# Changing an antibody Fv against a Spirosoma acyl carrier protein

The target is acyl carrier protein from Spirosoma: MQTVYTHLRYFLTRTFTLKSADIAPGEQLQRDLGLNEWEFLEVVVYLETLFGLTLPDDTLVPVLTVEQLCSLIVSHKPGGIVPLPLMNSRVAA

The starting Fv, numbered sequentially along each chain: VH: QVQLQQPGAELVKPGASVKMSCKASGYTVTDYAMTWVKQRPGQGLEWIGDIDFDNGVTNYNEKFKSKATLTVDTSSSTAYMQLRSLTSEDSAVYYCARNHEKGVFFSGGFDYWGQGTSVTVSS VL: DIVLTQSPVSLAVSLGQRATISCRASESVTRYSVAFLYWYQQKPGQAPKLLIYRGSELYSGIPARFSGSGSRTDFTLTIHPVEADDVATYYCQQSLVFPLTFGGGTKLEIK

A model of the two together, with the target as the first chain:
């Protein structure tokens, strides 16, 4: 959870000009952080690529919070939360 | 004003290599990926691959992985594509194009295109 | 690879009338209601020009007589009213799944 949350906050602040203080676990990615659908998918794919998994499409809903997205990542990674080597380094380190 | 400048033509011999440039201007190049596209005369468009200007990471169409090498020189805002072991099947126009949306991962369609480099492979 | 099949291969339309071009994908190119489908216009001797992004969004500077619709596997480019300047080949392109792929093109002529 904390590892996923740390990477998520890093990506949001670097990519979308969000301030770290505004990224709280209870904030909805779209409603509260202001991401449109495209930007939301970029966040999802960033985490999927970093942790080597693909979330089922039916888990992607507009009301997801920061914490809920992190929980989805944790629950779909069978071996623990260790970032994969950057084999496709379009994702910023 | 976004511009992508490519040389107009290259005449090359079979078996040789050619390295062509795409010089970008009018935007922050490190915010975007650069795509390369092949179009043979009278035919459709084929995606060759793309490269991130910031870190040089590439994605290749498997069809072109043994044929093309994509590189960038961020200090000159220039992307390069080298084609090796040229045959008549490589005679085509080659475009560079910028992905539409600023982004790390989901670069959208291609909003600015170079005018293309016409490569002719002849004996 | 996702195959994009355009129809018709060519069409001739009178000035002022409607042109309809179809793009069918072998697999969905829509995820989370976001379409990864793009339309381009290419005139002879020129580079392609982006018309429509995300299936239905009009790119900046493109006339409103161009419109895109559809989702998942079935997409349509509509030109209404058709003008002489629209003589070109039109391509769809998907960006959801590597390798990125283009449709085979549809040639529009004025009859």
């Amino acid at each position: 959870m904390q590892t996923v949350y740390t990477h998520l906050r890093y990506f949001l602040t670097r990519t979308f000009t969000l301030k770290s203080a505004d990224i709280a676990p209870g904030e909805q990615l779209q409603r509260d952080l202001g991401l449109n659908e495209w930007e939301f998918l970029e966040v999802v794919v960033y985490l999927e690529t970093l942790f080597g998994l693909t979330l089922p499409d039916d888990t992607l809903v507009p009301v997801l919070t920061v914490e809920q997205l992190c929980s989805l990542i944790v629950s779909h990674k069978p071996g623990g939360i260790v970032p994969l080597p950057l084999m496709n380094s379009r994702v910023a380190a | 004003q976004v511009q992508l400048q490519q040389p107009g033509a290259e005449l090359v011999k079979p078996g040789a290599s050619v390295k062509m440039s795409c010089k970008a201007s009018g935007y922050t190049v490190t915010d975007y990926a650069m795509t390369w596209v092949k179009q043979r005369p009278g035919q459709g468009l084929e995606w060759i691959g793309d490269i991130d200007f910031d870190n040089g990471v590439t994605n290749y169409n498997e069809k072109f992985k043994s044929k093309a090498t994509l590189t960038v020189d961020t200090s000159s805002s220039t992307a390069y594509m080298q084609l090796r072991s040229l045959t008549s099947e490589d005679s085509a126009v080659y475009y560079c194009a910028r992905n539409h949306e600023k982004g790390v991962f989901f670069s959208g369609g291609f909003d600015y295109w170079g005018q293309g480099t016409s490569v002719t492979v002849s004996s | 690879d996702i195959v994009l099949t355009q129809s018709p291969v060519s069409l001739a339309v009178s000035l002022g009338q409607r042109a309809t071009i179809s793009c069918r994908a072998s697999e969905s190119v829509t995820r989370y209601s976001v379409a990864f489908l793009y339309w381009y216009q290419q005139k002879p001797g020129q580079a392609p020009k982006l018309l429509i992004y995300r299936g239905s969004e009009l790119y900046s500077g493109i006339p409103a007589r161009f419109s895109g619709s559809g989702s998942r596997t079935d997409f349509t480019l509509t030109i209404h009213p058709v003008e002489a300047d629209d003589v070109a080949t039109y391509y769809c392109q998907q960006s959801l799944v590597f390798p990125l792929t283009f449709g085979g093109g549809t040639k529009l002529e004025i009859k």

All structures and binding effects here are model predictions, so experiments could tell a different story.

## Heavy-chain F106L

Q: What happens when heavy-chain F106, in CDR-H3, becomes leucine?

A: Computed binding goes up, and this mutant becomes the working design. Like the phenylalanine, the leucine rests against target W38, L41, E42 and V45, and its backbone adds a hydrogen bond to E42. Heavy-chain D52 also gains contact with target R90. A smaller hydrophobic side chain may let the loop settle better against this helix.

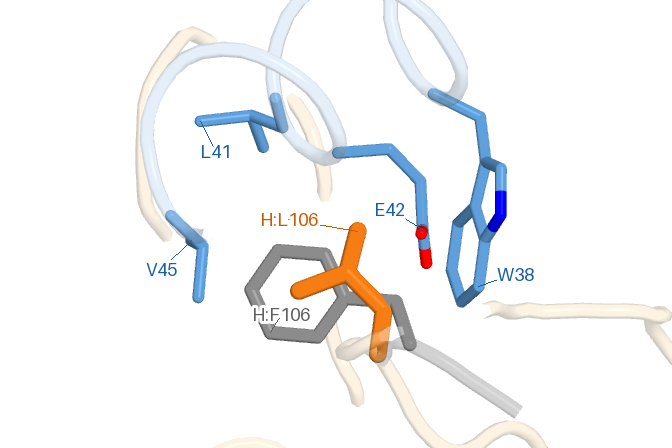
Heavy-chain F106L, with the old side chain in gray, the new one in orange, and target W38, L41, E42 and V45 in blue. Here and below, any dashes link polar atoms that lie close in one sampled model; only those that persist from model to model count as bonds in the text.

## Heavy-chain V57A+E101P

Q: How does the design respond to heavy-chain V57A+E101P, in CDR-H2 and CDR-H3?

A: Computed binding goes down, so neither change is kept. The alanine retains the valine's contact with target R90 but loses S89, while the proline meets target W38 as the glutamate did. The binder shifts, bringing light-chain Y32 to target V45 and E48 but drawing heavy-chain V104 and F105 off target F11. Either change could be responsible.

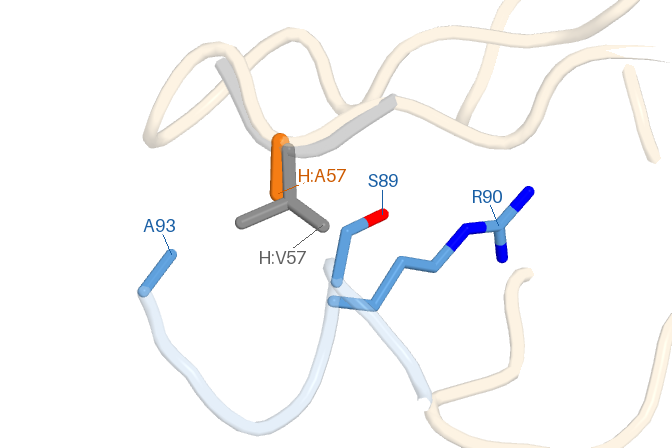
Heavy-chain V57A near target S89, R90 and A93, with the old binder laid onto the new pose.

## Light-chain Y32I

Q: What does isoleucine do in place of light-chain Y32, in CDR-L1?

A: It sends computed binding sharply down, and the tyrosine stays. That tyrosine hydrogen-bonds to target Q30 and lies among E37, F40, L41, L60, V61 and P62. The mutant cannot be placed reliably on the target, perhaps because a short, branched side chain offers neither the ring's reach nor its hydroxyl.

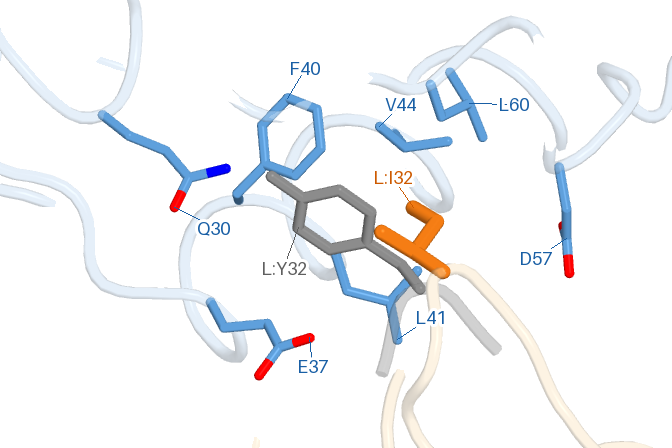
Light-chain Y32I among target Q30, E37, F40, L41 and L60.

## Heavy-chain N59P+N99S + light-chain F36I

Q: What follows from combining heavy-chain N59P+N99S with light-chain F36I?

A: Computed binding goes down, and the mutant is set aside. In CDR-L1, the phenylalanine spanned target W38 and L41, whereas isoleucine reaches only W38. Faint contacts also vanish, from heavy-chain N59 to target N88 and S89 and from heavy-chain N99 to target R90. Thinner hydrophobic coverage is a plausible cause, though no change is isolated.

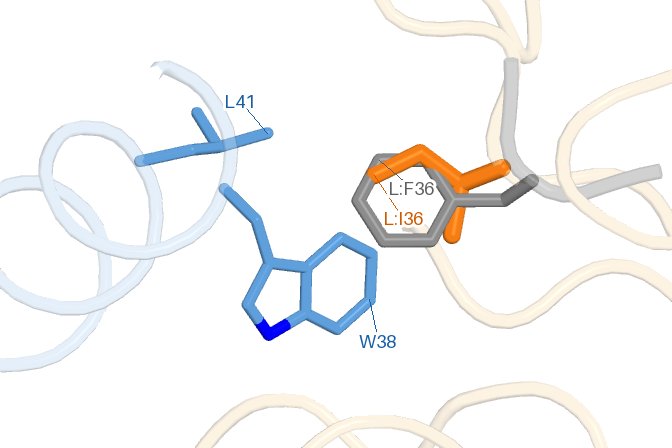
Light-chain F36I beside target W38 and L41.

## Heavy-chain V104R + light-chain Y32R

Q: What if arginine replaces both heavy-chain V104 and light-chain Y32?

A: Computed binding goes far down, leaving the working design as it was. The valine, in CDR-H3, touched target F11 and V91 and bonded to E42 through its backbone, while the tyrosine occupied a largely hydrophobic patch. Long, charged side chains may suit neither site, but there is no dependable pose to inspect.

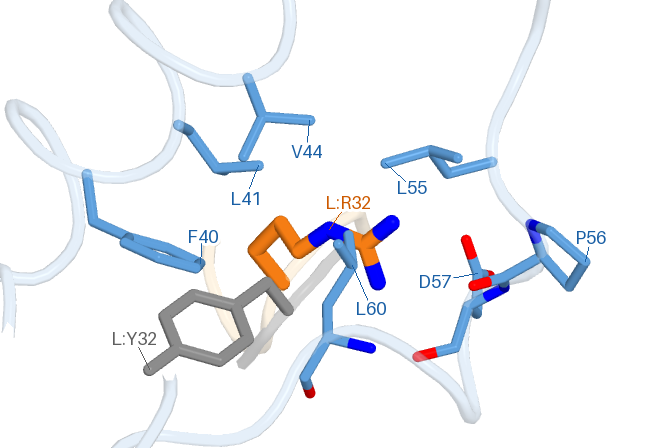
Light-chain Y32R near target F40, L41, D57 and L60, with the mutant laid onto the earlier design's pose.

## Light-chain F98L

Q: How does light-chain F98L, in CDR-L3, fare?

A: Computed binding holds about level, and the change is not adopted. The ring leaned on target N88, while the leucine finds no lasting partner. That contact appears to contribute little in this design.

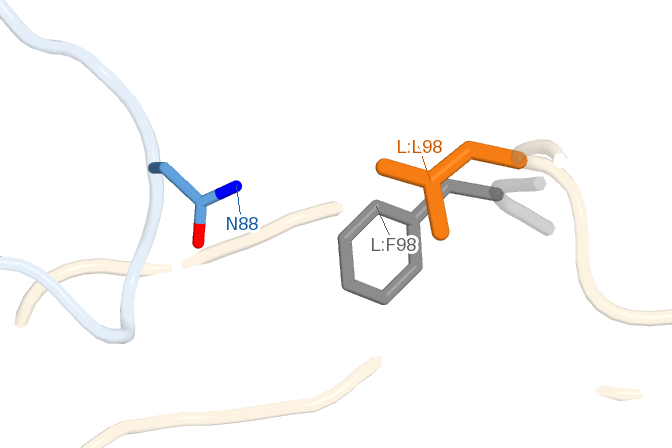
Light-chain F98L next to target N88.

## Heavy-chain N59I+S107G + light-chain V34K

Q: What comes of heavy-chain N59I+S107G together with light-chain V34K?

A: Computed binding goes down steeply, the pose becomes uncertain, and all three are dropped. Heavy-chain N59 and S107 only grazed the target, but light-chain V34 sat against target E37, W38 and L41. Lysine might pair with E37, yet burying its charge beside the other two could be costly. Glycine might also loosen CDR-H3, so the cause remains open.

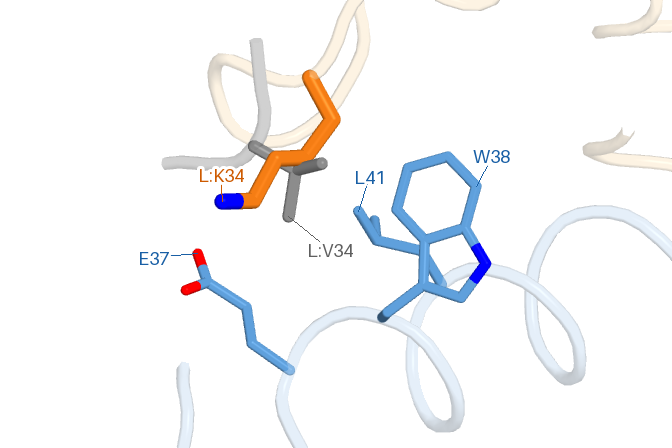
Light-chain V34K facing target E37, W38 and L41.

## Heavy-chain V104A + light-chain R54F

Q: Where does heavy-chain V104A with light-chain R54F take the design?

A: Computed binding goes down, so the pair is discarded. Alanine gives up the valine's contacts with target F11 and V91 and its backbone bond to E42, merely brushing E42 and S89. In CDR-L2, phenylalanine meets target W38 as arginine did. The lost contacts could matter, as could removing a positive charge near an acidic helix.

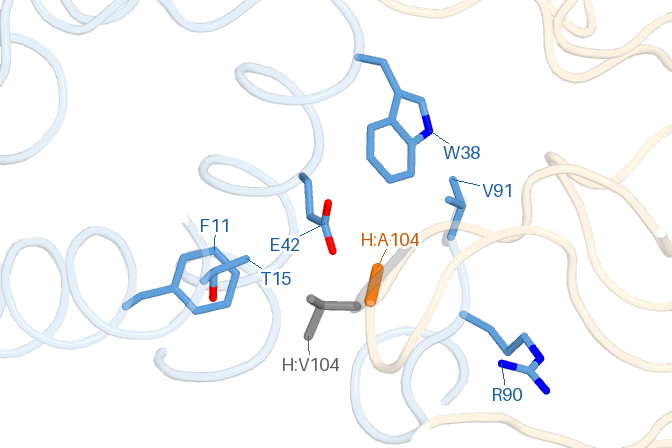
Heavy-chain V104A with target F11, W38, E42, R90 and V91.

## Heavy-chain V57T + light-chain R31K+Y32L

Q: What is the effect of heavy-chain V57T plus light-chain R31K+Y32L?

A: Computed binding goes a long way down, with no trustworthy pose, and nothing carries forward. Light-chain R31 formed salt bridges with target E48 and D57 and a hydrogen bond to the L55 backbone. Lysine keeps the charge but may not span those partners as arginine's broad tip does. The tyrosine ring goes too, as does the valine beside target S89 and R90, so the effects cannot be separated.

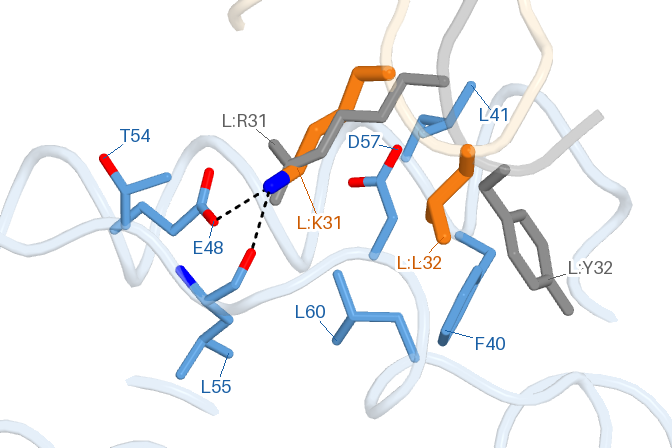
Light-chain R31K+Y32L amid target F40, L41, E48, L55, D57 and L60.

## Heavy-chain L106F + light-chain Y32D

Q: What happens if heavy-chain L106 returns to phenylalanine while light-chain Y32 becomes aspartate?

A: Computed binding goes down heavily, and the working design stands. The mutant has no reliable placement. Since the starting design docked with that same phenylalanine, suspicion falls on the aspartate, which would put a negative charge near target E37 and leave F40 and L60 less covered.

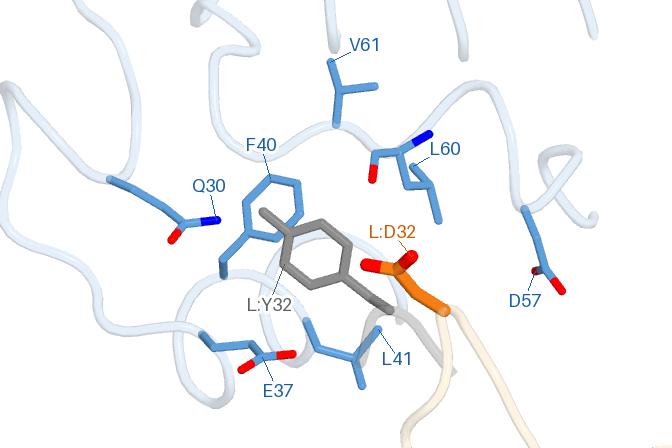
Light-chain Y32D near target Q30, E37, F40, D57 and L60.

## Heavy-chain A33G

Q: What does trimming heavy-chain A33, in CDR-H1, to glycine do?

A: It leaves computed binding essentially unchanged, and the alanine is retained. The alanine only skimmed target R90, and glycine makes no consistent contact, so there was probably little to lose.

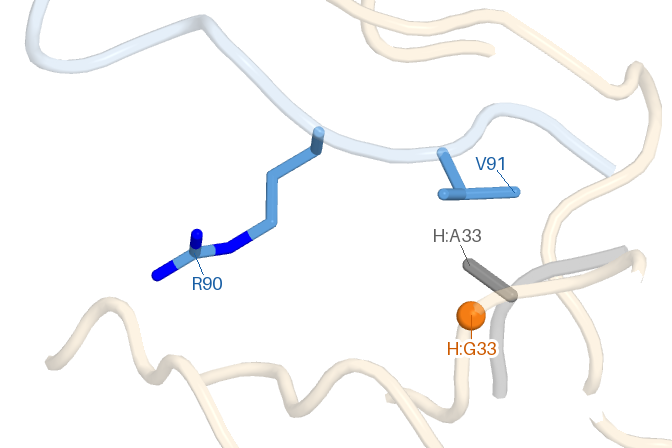
Heavy-chain A33G beside target R90 and V91.

## Heavy-chain F105I + light-chain S33T

Q: How does heavy-chain F105I fare alongside light-chain S33T?

A: Computed binding goes up, and both changes enter the working design. In CDR-H3, isoleucine keeps the phenylalanine's contacts with target F11, V45 and Y46 and its backbone bond to E42. It trades packing against target L86 and S89 for E42 and V91, and adds a backbone hydrogen bond to N88. The threonine, like the serine, hardly reaches target E37. The contacts suggest that isoleucine matters more, but it is not tested alone.

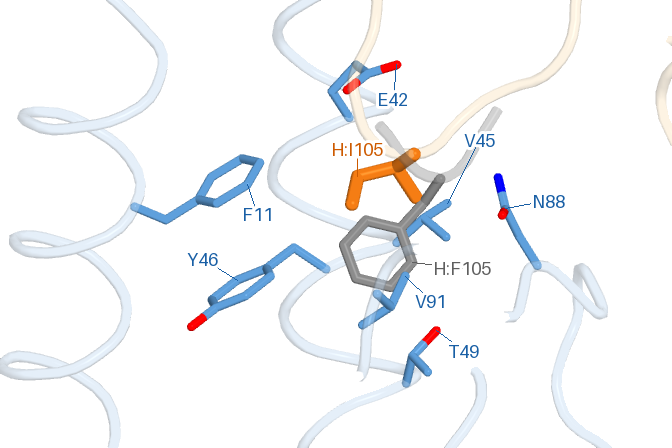
Heavy-chain F105I among target F11, E42, V45, Y46, N88 and V91.

## Light-chain Y32L

Q: What does light-chain Y32L do by itself?

A: Computed binding goes down, so the tyrosine remains. Leucine holds on to target F40, L41 and L60 but loses E37, V61, P62 and the hydrogen bond to Q30. A new bond from heavy-chain S107 to target R90 does not make up the difference. Hydrophobicity alone seems insufficient here.

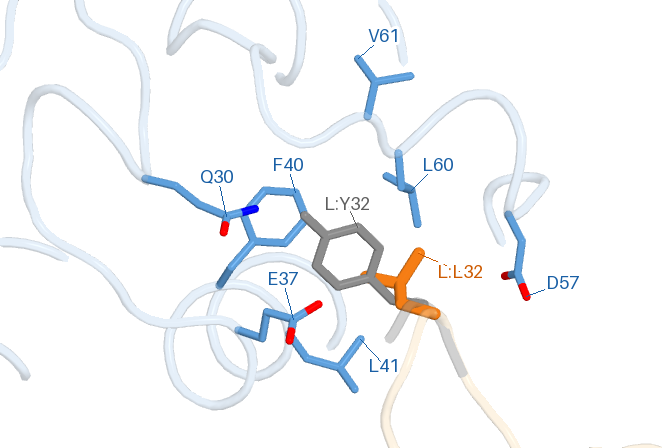
Light-chain Y32L with target Q30, E37, F40, L41, L60 and V61.

## Heavy-chain G103Q+L106G + light-chain Y32P

Q: What results from heavy-chain G103Q+L106G with light-chain Y32P?

A: Computed binding goes sharply down, no convincing pose emerges, and the mutant is dropped. Heavy-chain G103 had only a glancing contact with target E42. The other changes strip away the leucine covering target W38, L41 and V45 and the tyrosine reaching target Q30. All three could also reshape their loops, since glycine and proline have unusual backbone preferences.

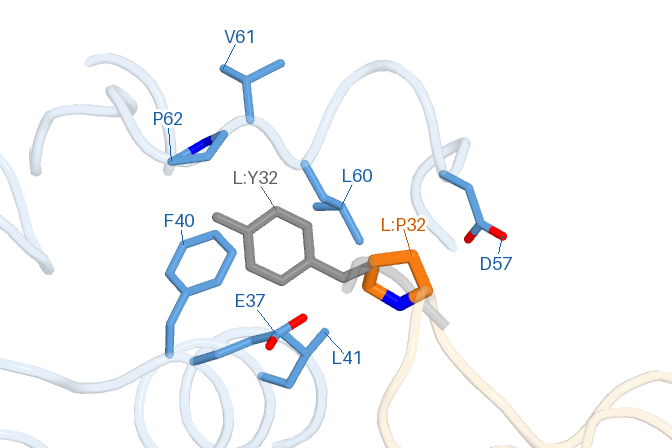
Light-chain Y32P near target E37, F40, L41, L60, V61 and P62.

## Light-chain Y32S

Q: How does the design respond to serine in place of light-chain Y32?

A: Its computed binding goes down, and the change is not kept. The serine's backbone hydrogen-bonds to target D57 and its hydroxyl to the L60 backbone, but only L60 remains as a packing partner. These polar links apparently cannot replace the ring's broad coverage and the bond to target Q30.

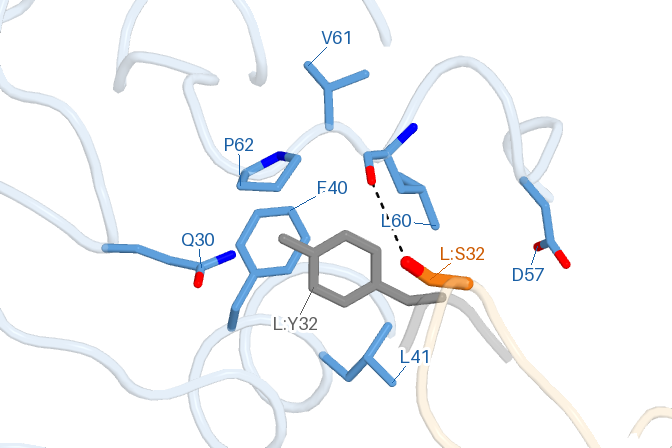
Light-chain Y32S beside target Q30, F40, D57 and L60.

## Heavy-chain V104S + light-chain L37M+L96F

Q: What follows when heavy-chain V104S joins light-chain L37M+L96F?

A: Computed binding goes up, making this mutant the working design. The valine bonded to target E42 through its backbone, whereas serine uses its hydroxyl to bond to W38 and E42 and its backbone to reach R90. In CDR-L3, where the leucine had no stable contact, light-chain F96 lies against target M87 and hydrogen-bonds through its backbone to N88. Light-chain position 37 has no regular partner on the target before or after.

Nearby, heavy-chain I105 and S107 gain hydrogen bonds to target R90 and N88 respectively, while heavy-chain L106 loses its bond to target E42. Closer engagement of the target's C-terminal tail may explain the gain, though no single change can be credited.

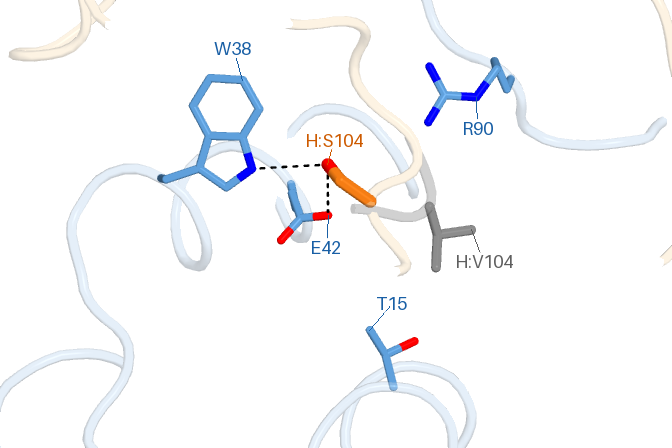
Heavy-chain V104S with target T15, W38, E42 and R90.

## Heavy-chain S107N + light-chain V34I+V97K

Q: What is the effect of heavy-chain S107N with light-chain V34I+V97K?

A: Computed binding stays about the same, and the working design is unchanged. Asparagine rests against target N88 without the serine's hydrogen bonds to N88 and R90. Light-chain I34 keeps the valine's contacts with target E37, W38 and L41, while light-chain K97 loses target L86. Light-chain R31 gains target L60, but the contacts do not clearly explain why the losses cost so little.

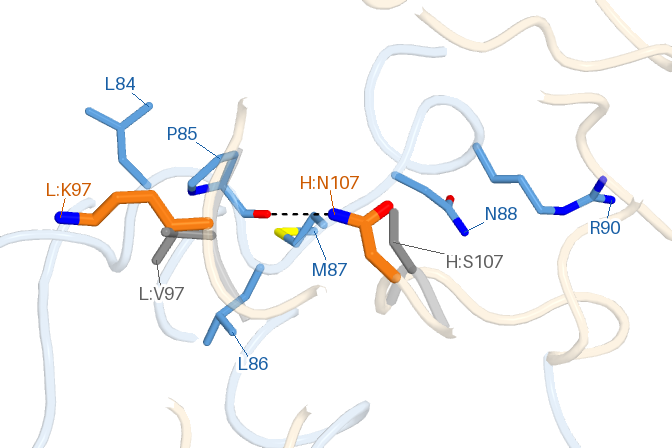
Heavy-chain S107N and light-chain V97K along target L86, M87, N88 and R90.

## The resulting design

The best design overall carries heavy-chain V104S+F105I+F106L and light-chain S33T+L37M+L96F. Its computed binding is far above that of the start, and its interface is predicted with confidence.

Its sequence is: VH: QVQLQQPGAELVKPGASVKMSCKASGYTVTDYAMTWVKQRPGQGLEWIGDIDFDNGVTNYNEKFKSKATLTVDTSSSTAYMQLRSLTSEDSAVYYCARNHEKGSILSGGFDYWGQGTSVTVSS VL: DIVLTQSPVSLAVSLGQRATISCRASESVTRYTVAFMYWYQQKPGQAPKLLIYRGSELYSGIPARFSGSGSRTDFTLTIHPVEADDVATYYCQQSFVFPLTFGGGTKLEIK

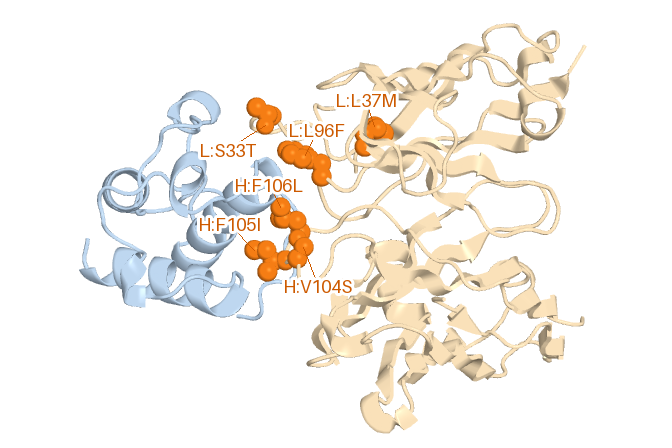
The whole final complex, with the target in pale blue, the binder in pale orange and the side chains that differ from the start as orange spheres.

## What this target wants from a binder

In CDR-L1, the predictions favor tyrosine at light-chain position 32, covering target F40, L60, V61 and P62 while bonding to Q30. Isoleucine, leucine and serine each lower computed binding on their own. The favored design also keeps light-chain R31 between target E48 and D57, and hydrophobic light-chain V34 and F36 over target W38 and L41, although these positions are varied only in combinations.

In CDR-H3, the predictions favor leucine over phenylalanine at heavy-chain position 106, against the helix bearing target W38, E42 and V45. With accompanying changes, they also favor aliphatic isoleucine at heavy-chain 105, small polar serine at heavy-chain 104, and phenylalanine at light-chain 96, where CDR-L3 meets target M87 and N88.

The main thing to avoid is replacing light-chain Y32. Combinations that put a charge at light-chain 32 or 34 or at heavy-chain 104 also take computed binding far down. Peripheral sites such as heavy-chain 33 and light-chain 98 tolerate the smaller side chains tried, with no predicted gain.